A tyrosine stood out from one helix of the target, the Hpt protein from Catenovulum, with aliphatic side chains to one side of it and glutamates to the other. The binder modelled against this surface was an antibody Fv.

Target sequence: MSDVPVYDPNVLTSLIGDDQQSIQEYKSEFLKQCVPSLREIAAAFNKNDKTAVKEAAHYLKTSAKAVGALRCANRLQAIEDSALAEQRAELKQHITQLQTDIRDLKKEFR

Starting design: VH: DVQLQESGPGLVKPSQSLSLTCTVTGYEINRGMLGNWIRQFPGNKLEWMGYILMFGITKYNPSLKSRISITRDTSKNQFFLQLNSVTTEDTATYYCAIYGAKDKYWGQGTLVTVSA VL: DIVLTQSPTIMSVSPGEKVTLTCSASSSVSSSSLYWYQQKPGSSPKVWIYSTSNLASGVPARFSGSGSGTSYSLTISSMEAEDAASYFCLQRYSGRRTFGGGTKLELK

Folding the sequences together gives this model.
Amino acid sequence: MSDVPVYDPNVLTSLIGDDQQSIQEYKSEFLKQCVPSLREIAAAFNKNDKTAVKEAAHYLKTSAKAVGALRCANRLQAIEDSALAEQRAELKQHITQLQTDIRDLKKEFR
Amino acid sequence: DVQLQESGPGLVKPSQSLSLTCTVTGYEINRGMLGNWIRQFPGNKLEWMGYILMFGITKYNPSLKSRISITRDTSKNQFFLQLNSVTTEDTATYYCAIYGAKDKYWGQGTLVTVSA
Amino acid sequence: DIVLTQSPTIMSVSPGEKVTLTCSASSSVSSSSLYWYQQKPGSSPKVWIYSTSNLASGVPARFSGSGSGTSYSLTISSMEAEDAASYFCLQRYSGRRTFGGGTKLELK
């Protein structure tokens, strides 16, 4: 988990090429999506709704993979897995750590 | 098995709009996918027209920028091309394509003829 | 935009001959952004070589790609009848995709 890079810039350039305007727009749109996705994951966790947690995490994970946010994507996979396995303490730890992973990603995007 | 299918009218009159649909099966288009439109003119020259990404972000060939619109409907697993104000120079085979890991997946193509 | 030039437009080769197809760019292109497509009559183009030198799935080992900067090539070590097709280079370095004009490869 912690040996996974925070950000791989080659993922996004492999997808859309190296147009810096498009790359920055895509990064910005991903960071914008992180806010409502975190809220949705937390709300579903508080309701103990494992299917809603898994679906909200999956939604953001697909976007994280596309932008090269590898650590975030792995964290979101762990959230999905912990939710489906009903491992509530582990799930809470992953949700908390996801916030830190997003802050680290934001630093890497600079 | 990823499949793409173009559909739409094969004949369009000059000054009207060309509208095409790409239907994707075997792959979910709802995020992180590059939905492309490419056309091939008589004489075999290929032209990239544009793409659509997650969140609806689009990029267009500047030669088409004022005339082209690419949109999607993730609930139907489809993306769309609209090309306005067509002329006979827009007669071409139109392909949709999506980006895979090592390969792009292409539709079979649909011929659109622009004539009076 | 980056213009890609492929010459000749048509190339005829005998079975077993080595084939080299060239693609010249009007300005420098990253090797990660240079692709080759194969197209047979009645079919859509297929990615043949990606990022200059990587063969797409199912492409025979007799194919190779090389190049850097403004000069790129696709090589067939020994021409086979099934290799007769049109070959297009593509660049996506500038954020816009540009195709070369293509070379039609024919079997003599």

Nothing was measured in the lab: the structures were computed, and each effect was judged from the predicted interface. Numbering is sequential along each chain; binder residues are marked VH or VL, and all others are the target's.

At the start, that tyrosine, Tyr26, lay against VH Leu53, VH Met54 and VH Ile57 of CDR-H2. CDR-L3 hydrogen-bonded to the backbone of Ser14 and Leu15, just before an acidic loop carrying Asp18 and Asp19.

## Step 1: VH Leu53 to Phe

With VH Leu53 to Phe, in CDR-H2, the predicted binding outlook was strongly positive. Leucine had rested on Ile16 and Tyr26; the ring kept those partners and also reached Leu12 and Leu15, probably filling the hydrophobic patch more completely. Neighbouring contacts shifted, with Ser63 passing from VH Met54 to VH Phe55. This became the working design.

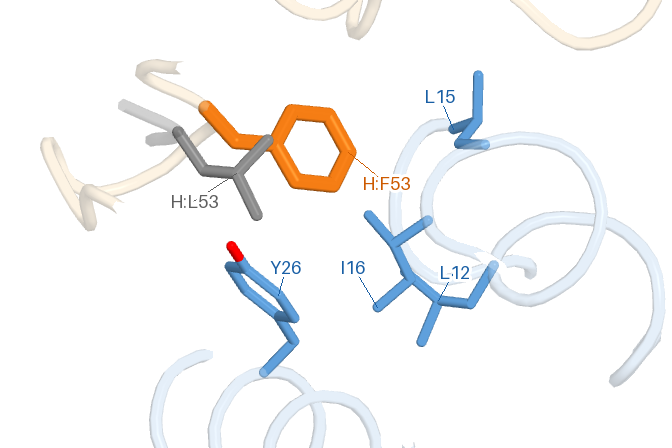
VH Leu53 to Phe, with the old side chain in gray, the new in orange, and target residues Leu12, Leu15, Ile16 and Tyr26 in blue. Each close-up shows one of several predicted models, with close polar atoms joined by dashes; the discussion ignores those that don't recur across predictions.

## Step 2: VL Tyr93 to Ser

Relative to the working design, VL Tyr93 to Ser in CDR-L3 seemed to leave predicted complex formation unaffected. The tyrosine had lain against Asp18, whereas serine only grazed Asp18 and Asp19, and VH Lys59 traded a salt bridge with Asp19 for one with Glu25. The ring appeared dispensable, but the substitution was not kept.

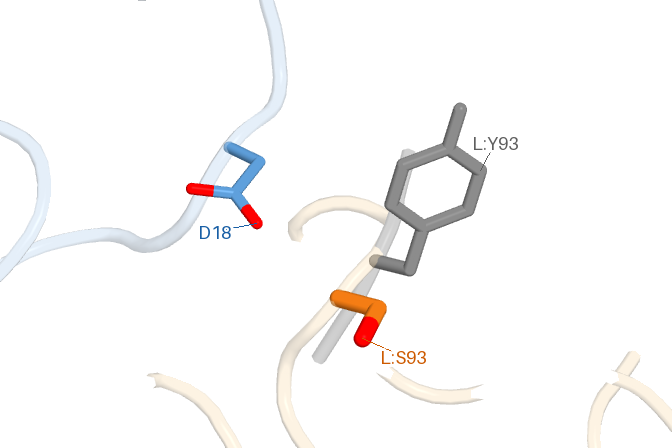
VL Tyr93 to Ser, beside target Asp18.

## Step 3: VL Ser30 to Arg

It seemed that VL Ser30 to Arg, in CDR-L1, left computed affinity where it was. A glancing contact with Asp18 became a salt bridge, and VH Phe53 reached Ala66. A surface ion pair often barely repays the cost of desolvating and ordering its partners, which may have applied here. Serine stayed.

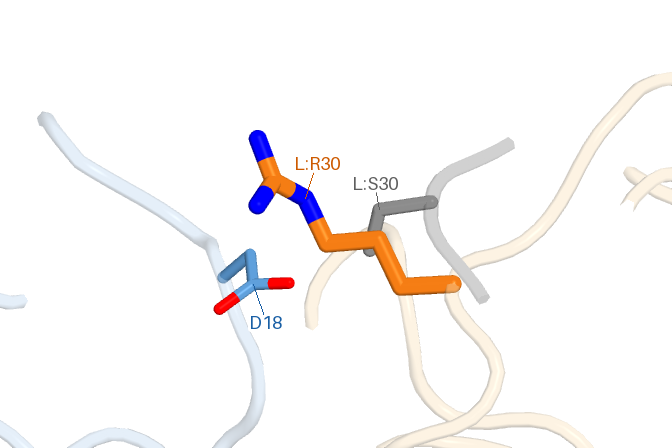
VL Ser30 to Arg, with target Asp18.

## Step 4: VL Gly95 to Leu

After VL Gly95 to Leu in CDR-L3, the binder was predicted to hold the target far more tightly than the working design did. Glycine had hardly reached Asp19, while leucine settled against it. In the other chain, VH Tyr51 gained a hydrogen bond to Tyr26, VH Phe55 met the same tyrosine, and VH Met54 recovered Ser63.

The salt bridge from VH Lys59 to Asp19 was lost, as was the hydrogen bond from VL Arg97 to the Leu15 backbone. Since leucine is no natural partner for a carboxylate, the benefit may have come from reseating the wider interface. The substitution was carried forward.

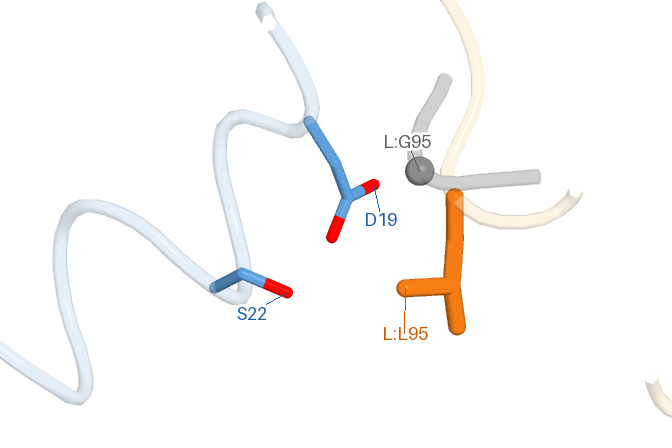
VL Gly95 to Leu, near target Asp19 and Ser22.

## Step 5: VH Ile57 to Val

Modelled binding was impaired by VH Ile57 to Val in CDR-H2. Isoleucine had spanned Glu25 and Tyr26, but valine, one carbon smaller, held only the tyrosine. VH Met54 also left Ala66 and VH Phe55 left Tyr26, suggesting that the extra reach helped seat the loop. Isoleucine was retained.

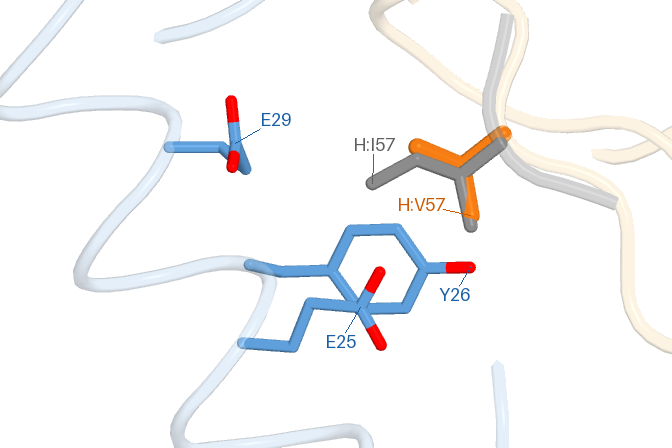
VH Ile57 to Val, with target Glu25, Tyr26 and Glu29.

## Step 6: VH Lys59 to Leu

With VH Lys59 to Leu present in CDR-H2, the binder's hold was expected to loosen greatly. Lysine had formed a salt bridge with Glu25; leucine, shorter and uncharged, found no lasting partner. VH Tyr51 also lost its contact with Ile16 and its hydrogen bond to Tyr26. The ion pair probably anchored this side of the loop, and lysine stayed.

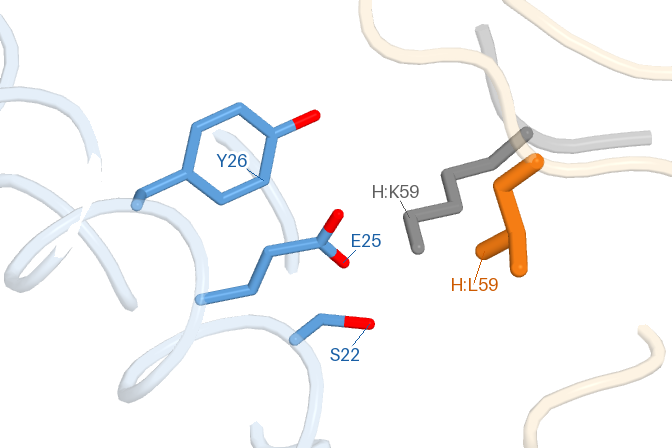
VH Lys59 to Leu, with target Ser22, Glu25 and Tyr26.

## Step 7: VH Met54 to His

For VH Met54 to His in CDR-H2, the computed outlook was strongly negative. Methionine had lain among Tyr26, Ser63, Ala66 and Val67. Histidine met Thr62 and hydrogen-bonded to the side chain and backbone of Ser63, but gave up Tyr26 and Val67. Those polar bonds apparently could not replace the fit of a flexible, nonpolar chain, and methionine was kept.

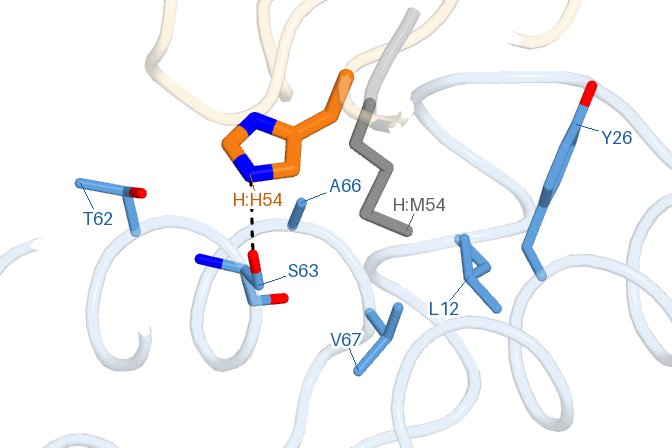
VH Met54 to His, among target Tyr26, Thr62, Ser63, Ala66 and Val67.

## Step 8: VL Tyr35 to Leu

Compared with the working design, VL Tyr35 to Leu in CDR-L1 made no evident difference to modelled complex formation. The tyrosine had only brushed Ser14, and leucine made no persistent contact, so there was presumably little to lose. The working design stood.

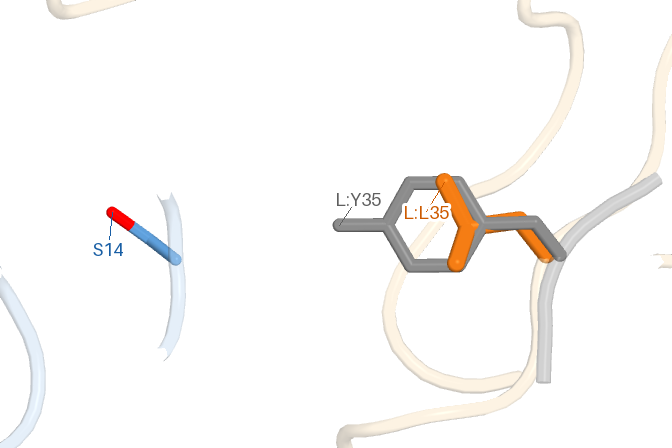
VL Tyr35 to Leu, near target Ser14.

## Step 9: VL Ser33 to Trp

VL Ser33 to Trp, in CDR-L1, appeared to leave predicted affinity much lower. Serine had scarcely met Asp18, whereas the indole covered Thr13, Ser14, Gly17 and Asp18. However, VL Ser30 and VL Ser32 lost their hydrogen bonds to Asp18, and VL Arg92 came off Gly17. The new surface seemingly displaced more useful interactions, and it was discarded.

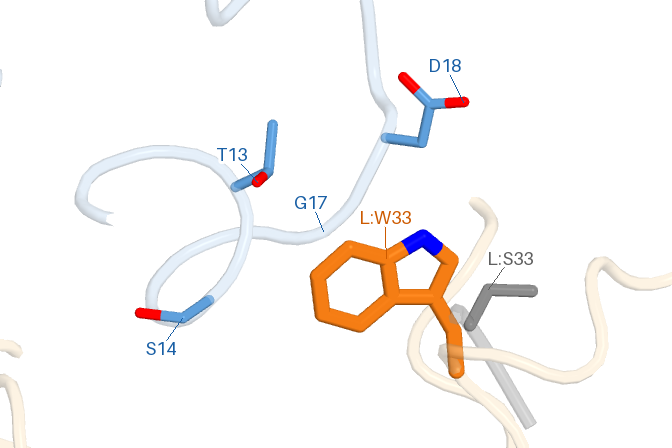
VL Ser33 to Trp, with target Thr13, Ser14, Gly17 and Asp18.

## Step 10: VL Tyr93 to Phe

After VL Tyr93 to Phe in CDR-L3, the modelled binder held on about as tightly as before. Either ring merely skimmed Asp18 and Asp19. Together with the earlier serine, this suggested that neither hydroxyl nor ring mattered much. Tyrosine remained.

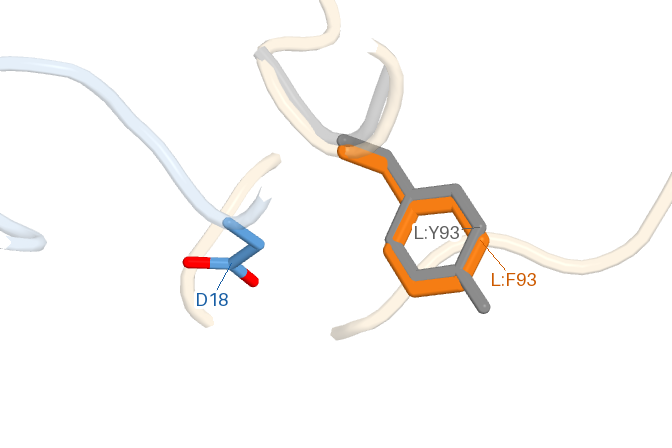
VL Tyr93 to Phe, beside target Asp18.

## Step 11: VH Phe55 to Val

Predicted binding was severely impaired by VH Phe55 to Val in CDR-H2. The ring had bridged helices, contacting Tyr26, Glu29, Phe30 and Gln33 on one and Ser63 on another. Valine managed only a faint contact with Ser63, and VH Met54 and VH Ile57 lost some packing too. It was probably too short for the gap, and phenylalanine was retained.

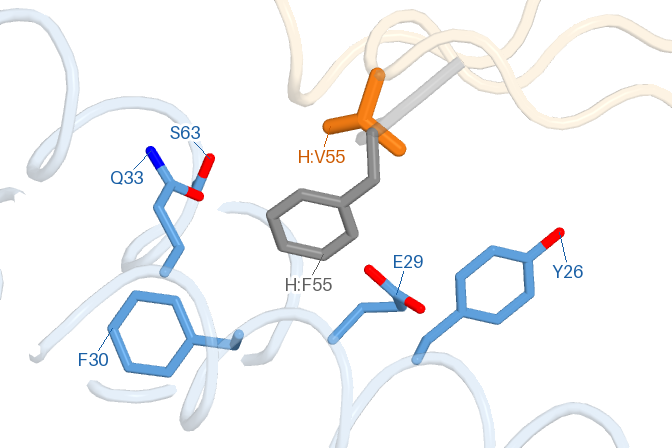
VH Phe55 to Val, with target Tyr26, Glu29, Phe30, Gln33 and Ser63.

## Step 12: VH Phe53 to Leu

Given VH Phe53 to Leu, which restored the starting CDR-H2 residue, the hold was expected to loosen sharply. Phenylalanine had engaged Leu12, Leu15, Ile16, Tyr26 and Ala66; leucine kept just Tyr26, and the VH Tyr51 hydrogen bond to it vanished. The ring thus still seemed necessary with VL Leu95 in place, and it stayed.

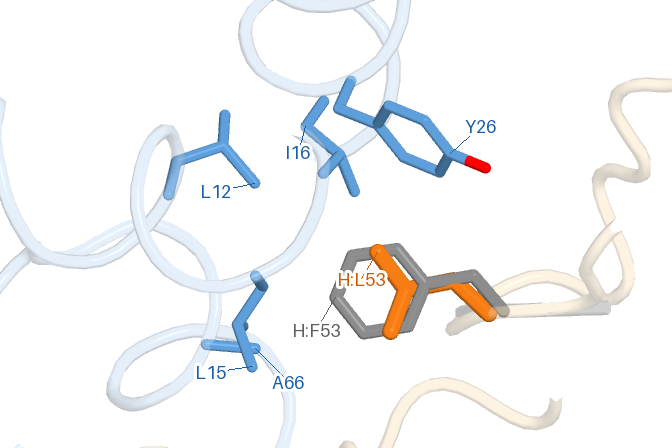
VH Phe53 to Leu, among target Leu12, Leu15, Ile16, Tyr26 and Ala66.

## Step 13: VL Arg97 to Ser

The predicted outlook for VL Arg97 to Ser, in CDR-L3, was neutral. Arginine had hydrogen-bonded to the Ile16 backbone, while serine had no stable contact with the target. That bond apparently contributed little, and the working design was left unchanged.

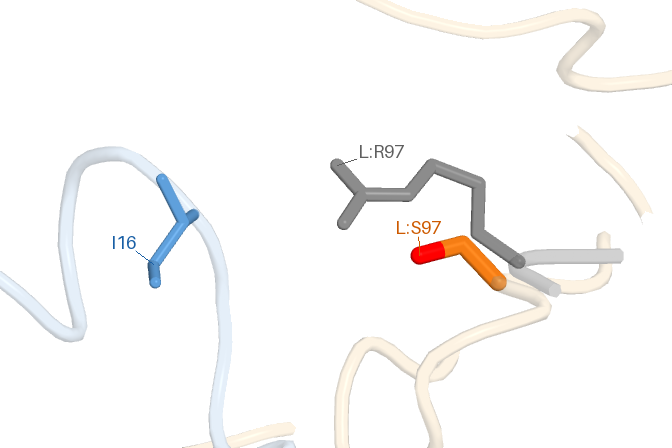
VL Arg97 to Ser, near target Ile16.

## Step 14: VH Phe53 to Val

Relative to the working design, VH Phe53 to Val in CDR-H2 was computed to disfavor complex formation strongly. Like leucine, valine held Tyr26 but let go of Leu12, Leu15, Ile16 and Ala66, and VH Tyr51 again lost its hydrogen bond. Hydrophobicity without the ring's size seemed insufficient, so phenylalanine remained.

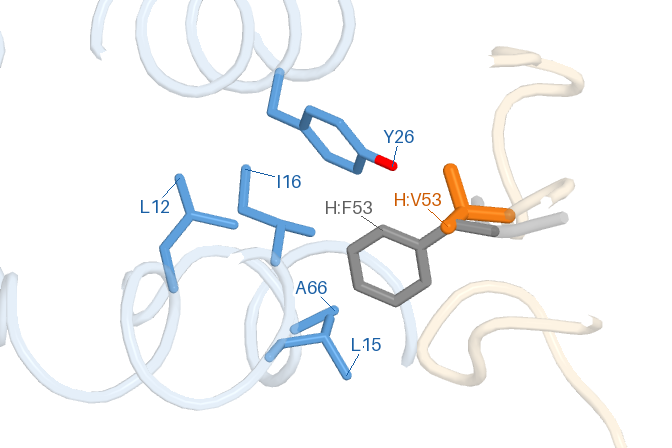
VH Phe53 to Val, with target Leu12, Leu15, Ile16, Tyr26 and Ala66.

## Step 15: VL Ser33 to Asn

It seemed that VL Ser33 to Asn, in CDR-L1, left modelled affinity lower. Asparagine turned a marginal contact with Asp18 into a hydrogen bond, but VL Ser32 lost its own bond there, and VL Arg92 released Gly17 and the Leu15 backbone. As with tryptophan, a larger residue appeared to gain at its neighbours' expense. Serine was kept.

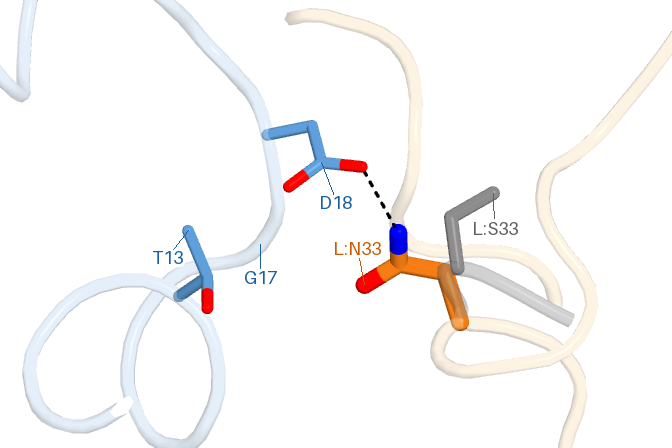
VL Ser33 to Asn, with target Thr13, Gly17 and Asp18.

## Step 16: VH Gly100 to Ser

After VH Gly100 to Ser in CDR-H3, the predicted grip was about as tight as the working design's. Both residues only grazed Leu15, and no other contact changed. There seemed to be room for a small side chain but nothing to gain, and glycine stayed.

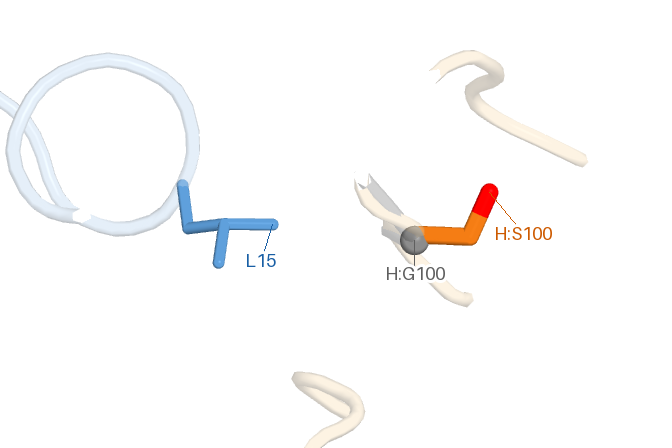
VH Gly100 to Ser, near target Leu15.

## Step 17: VL Arg97 to Tyr

Computed binding was impaired under VL Arg97 to Tyr in CDR-L3. Tyrosine preserved the hydrogen bond to the Ile16 backbone, so the contacts did not explain the decline. Loss of charge alone was an unlikely cause, since serine had been tolerated. Arginine was retained.

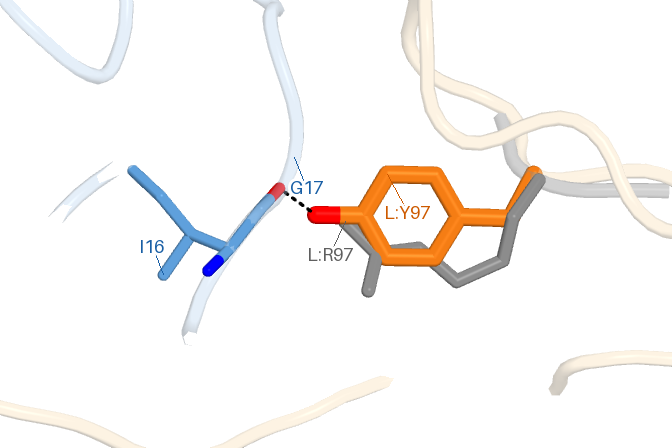
VL Arg97 to Tyr, with target Ile16 and Gly17.

## Step 18: VH Arg31 to Ser

With VH Arg31 to Ser present in CDR-H1, the binder's hold was expected to tighten. Arginine had leaned on the target's Tyr59, whereas serine sat lightly by Tyr59, Thr62 and Ser63. VH Phe55 now took up Tyr59 in place of Tyr26, and VH Glu28 gained a hydrogen bond to His58, although VH Met54 lost Ala66 and VH Ile57 lost Glu25. Removing the long side chain may have let its neighbours approach this helix. The substitution was adopted.

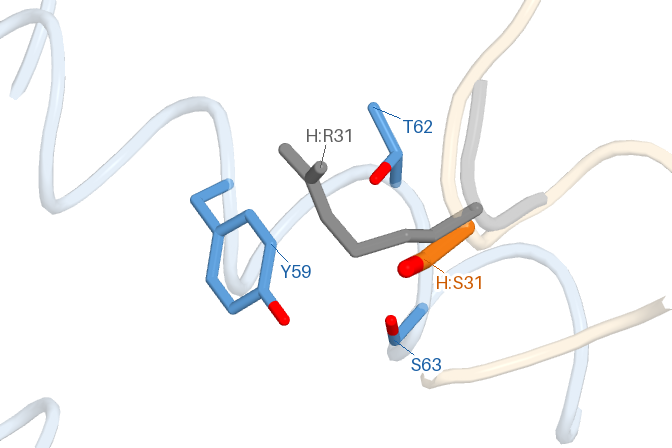
VH Arg31 to Ser, with target Tyr59, Thr62 and Ser63.

## The resulting design

The best design combined VH Leu53 to Phe, VL Gly95 to Leu and VH Arg31 to Ser. It was predicted to bind far better than the starting Fv, with a confidently modelled interface.

Final design: VH: DVQLQESGPGLVKPSQSLSLTCTVTGYEINSGMLGNWIRQFPGNKLEWMGYIFMFGITKYNPSLKSRISITRDTSKNQFFLQLNSVTTEDTATYYCAIYGAKDKYWGQGTLVTVSA VL: DIVLTQSPTIMSVSPGEKVTLTCSASSSVSSSSLYWYQQKPGSSPKVWIYSTSNLASGVPARFSGSGSGTSYSLTISSMEAEDAASYFCLQRYSLRRTFGGGTKLELK

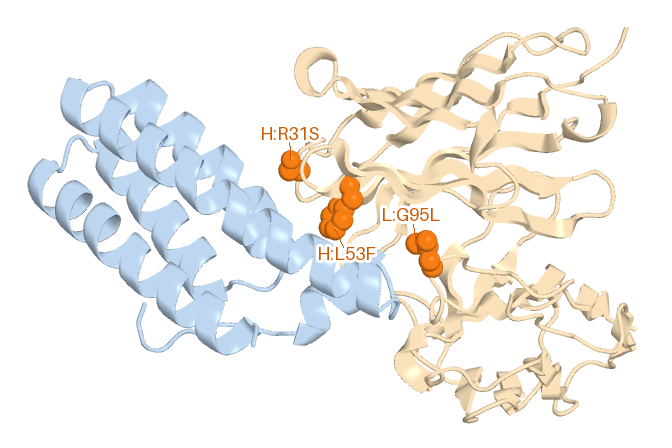
The whole final complex, with the target in pale blue, the binder in pale orange and the side chains that differ from the start as orange spheres.

## What this target wants

The predictions favored a hydrophobic CDR-H2 around Tyr26: an aromatic ring at VH 53 to reach Leu12, Leu15 and Ile16, flexible methionine at VH 54, another ring at VH 55 between the helices, and isoleucine at VH 57. Beside this core they favored a positive charge at VH 59 for Glu25, and small serine over arginine at VH 31.

At the acidic loop they preferred leucine to glycine at VL 95, and serine at VL 33, which left VL Ser30, VL Ser32 and VL Arg92 to make the polar contacts. VL 30 also accepted arginine, and VL 35, VL 93 and VH 100 tolerated what was tried.

They argued against shrinking the core side chains, putting histidine at VH 54, removing the lysine at VH 59, enlarging VL 33 or placing tyrosine at VL 97. New hydrogen bonds or broader contact at one position were no guarantee of predicted gain, particularly when neighbouring residues lost their own hold.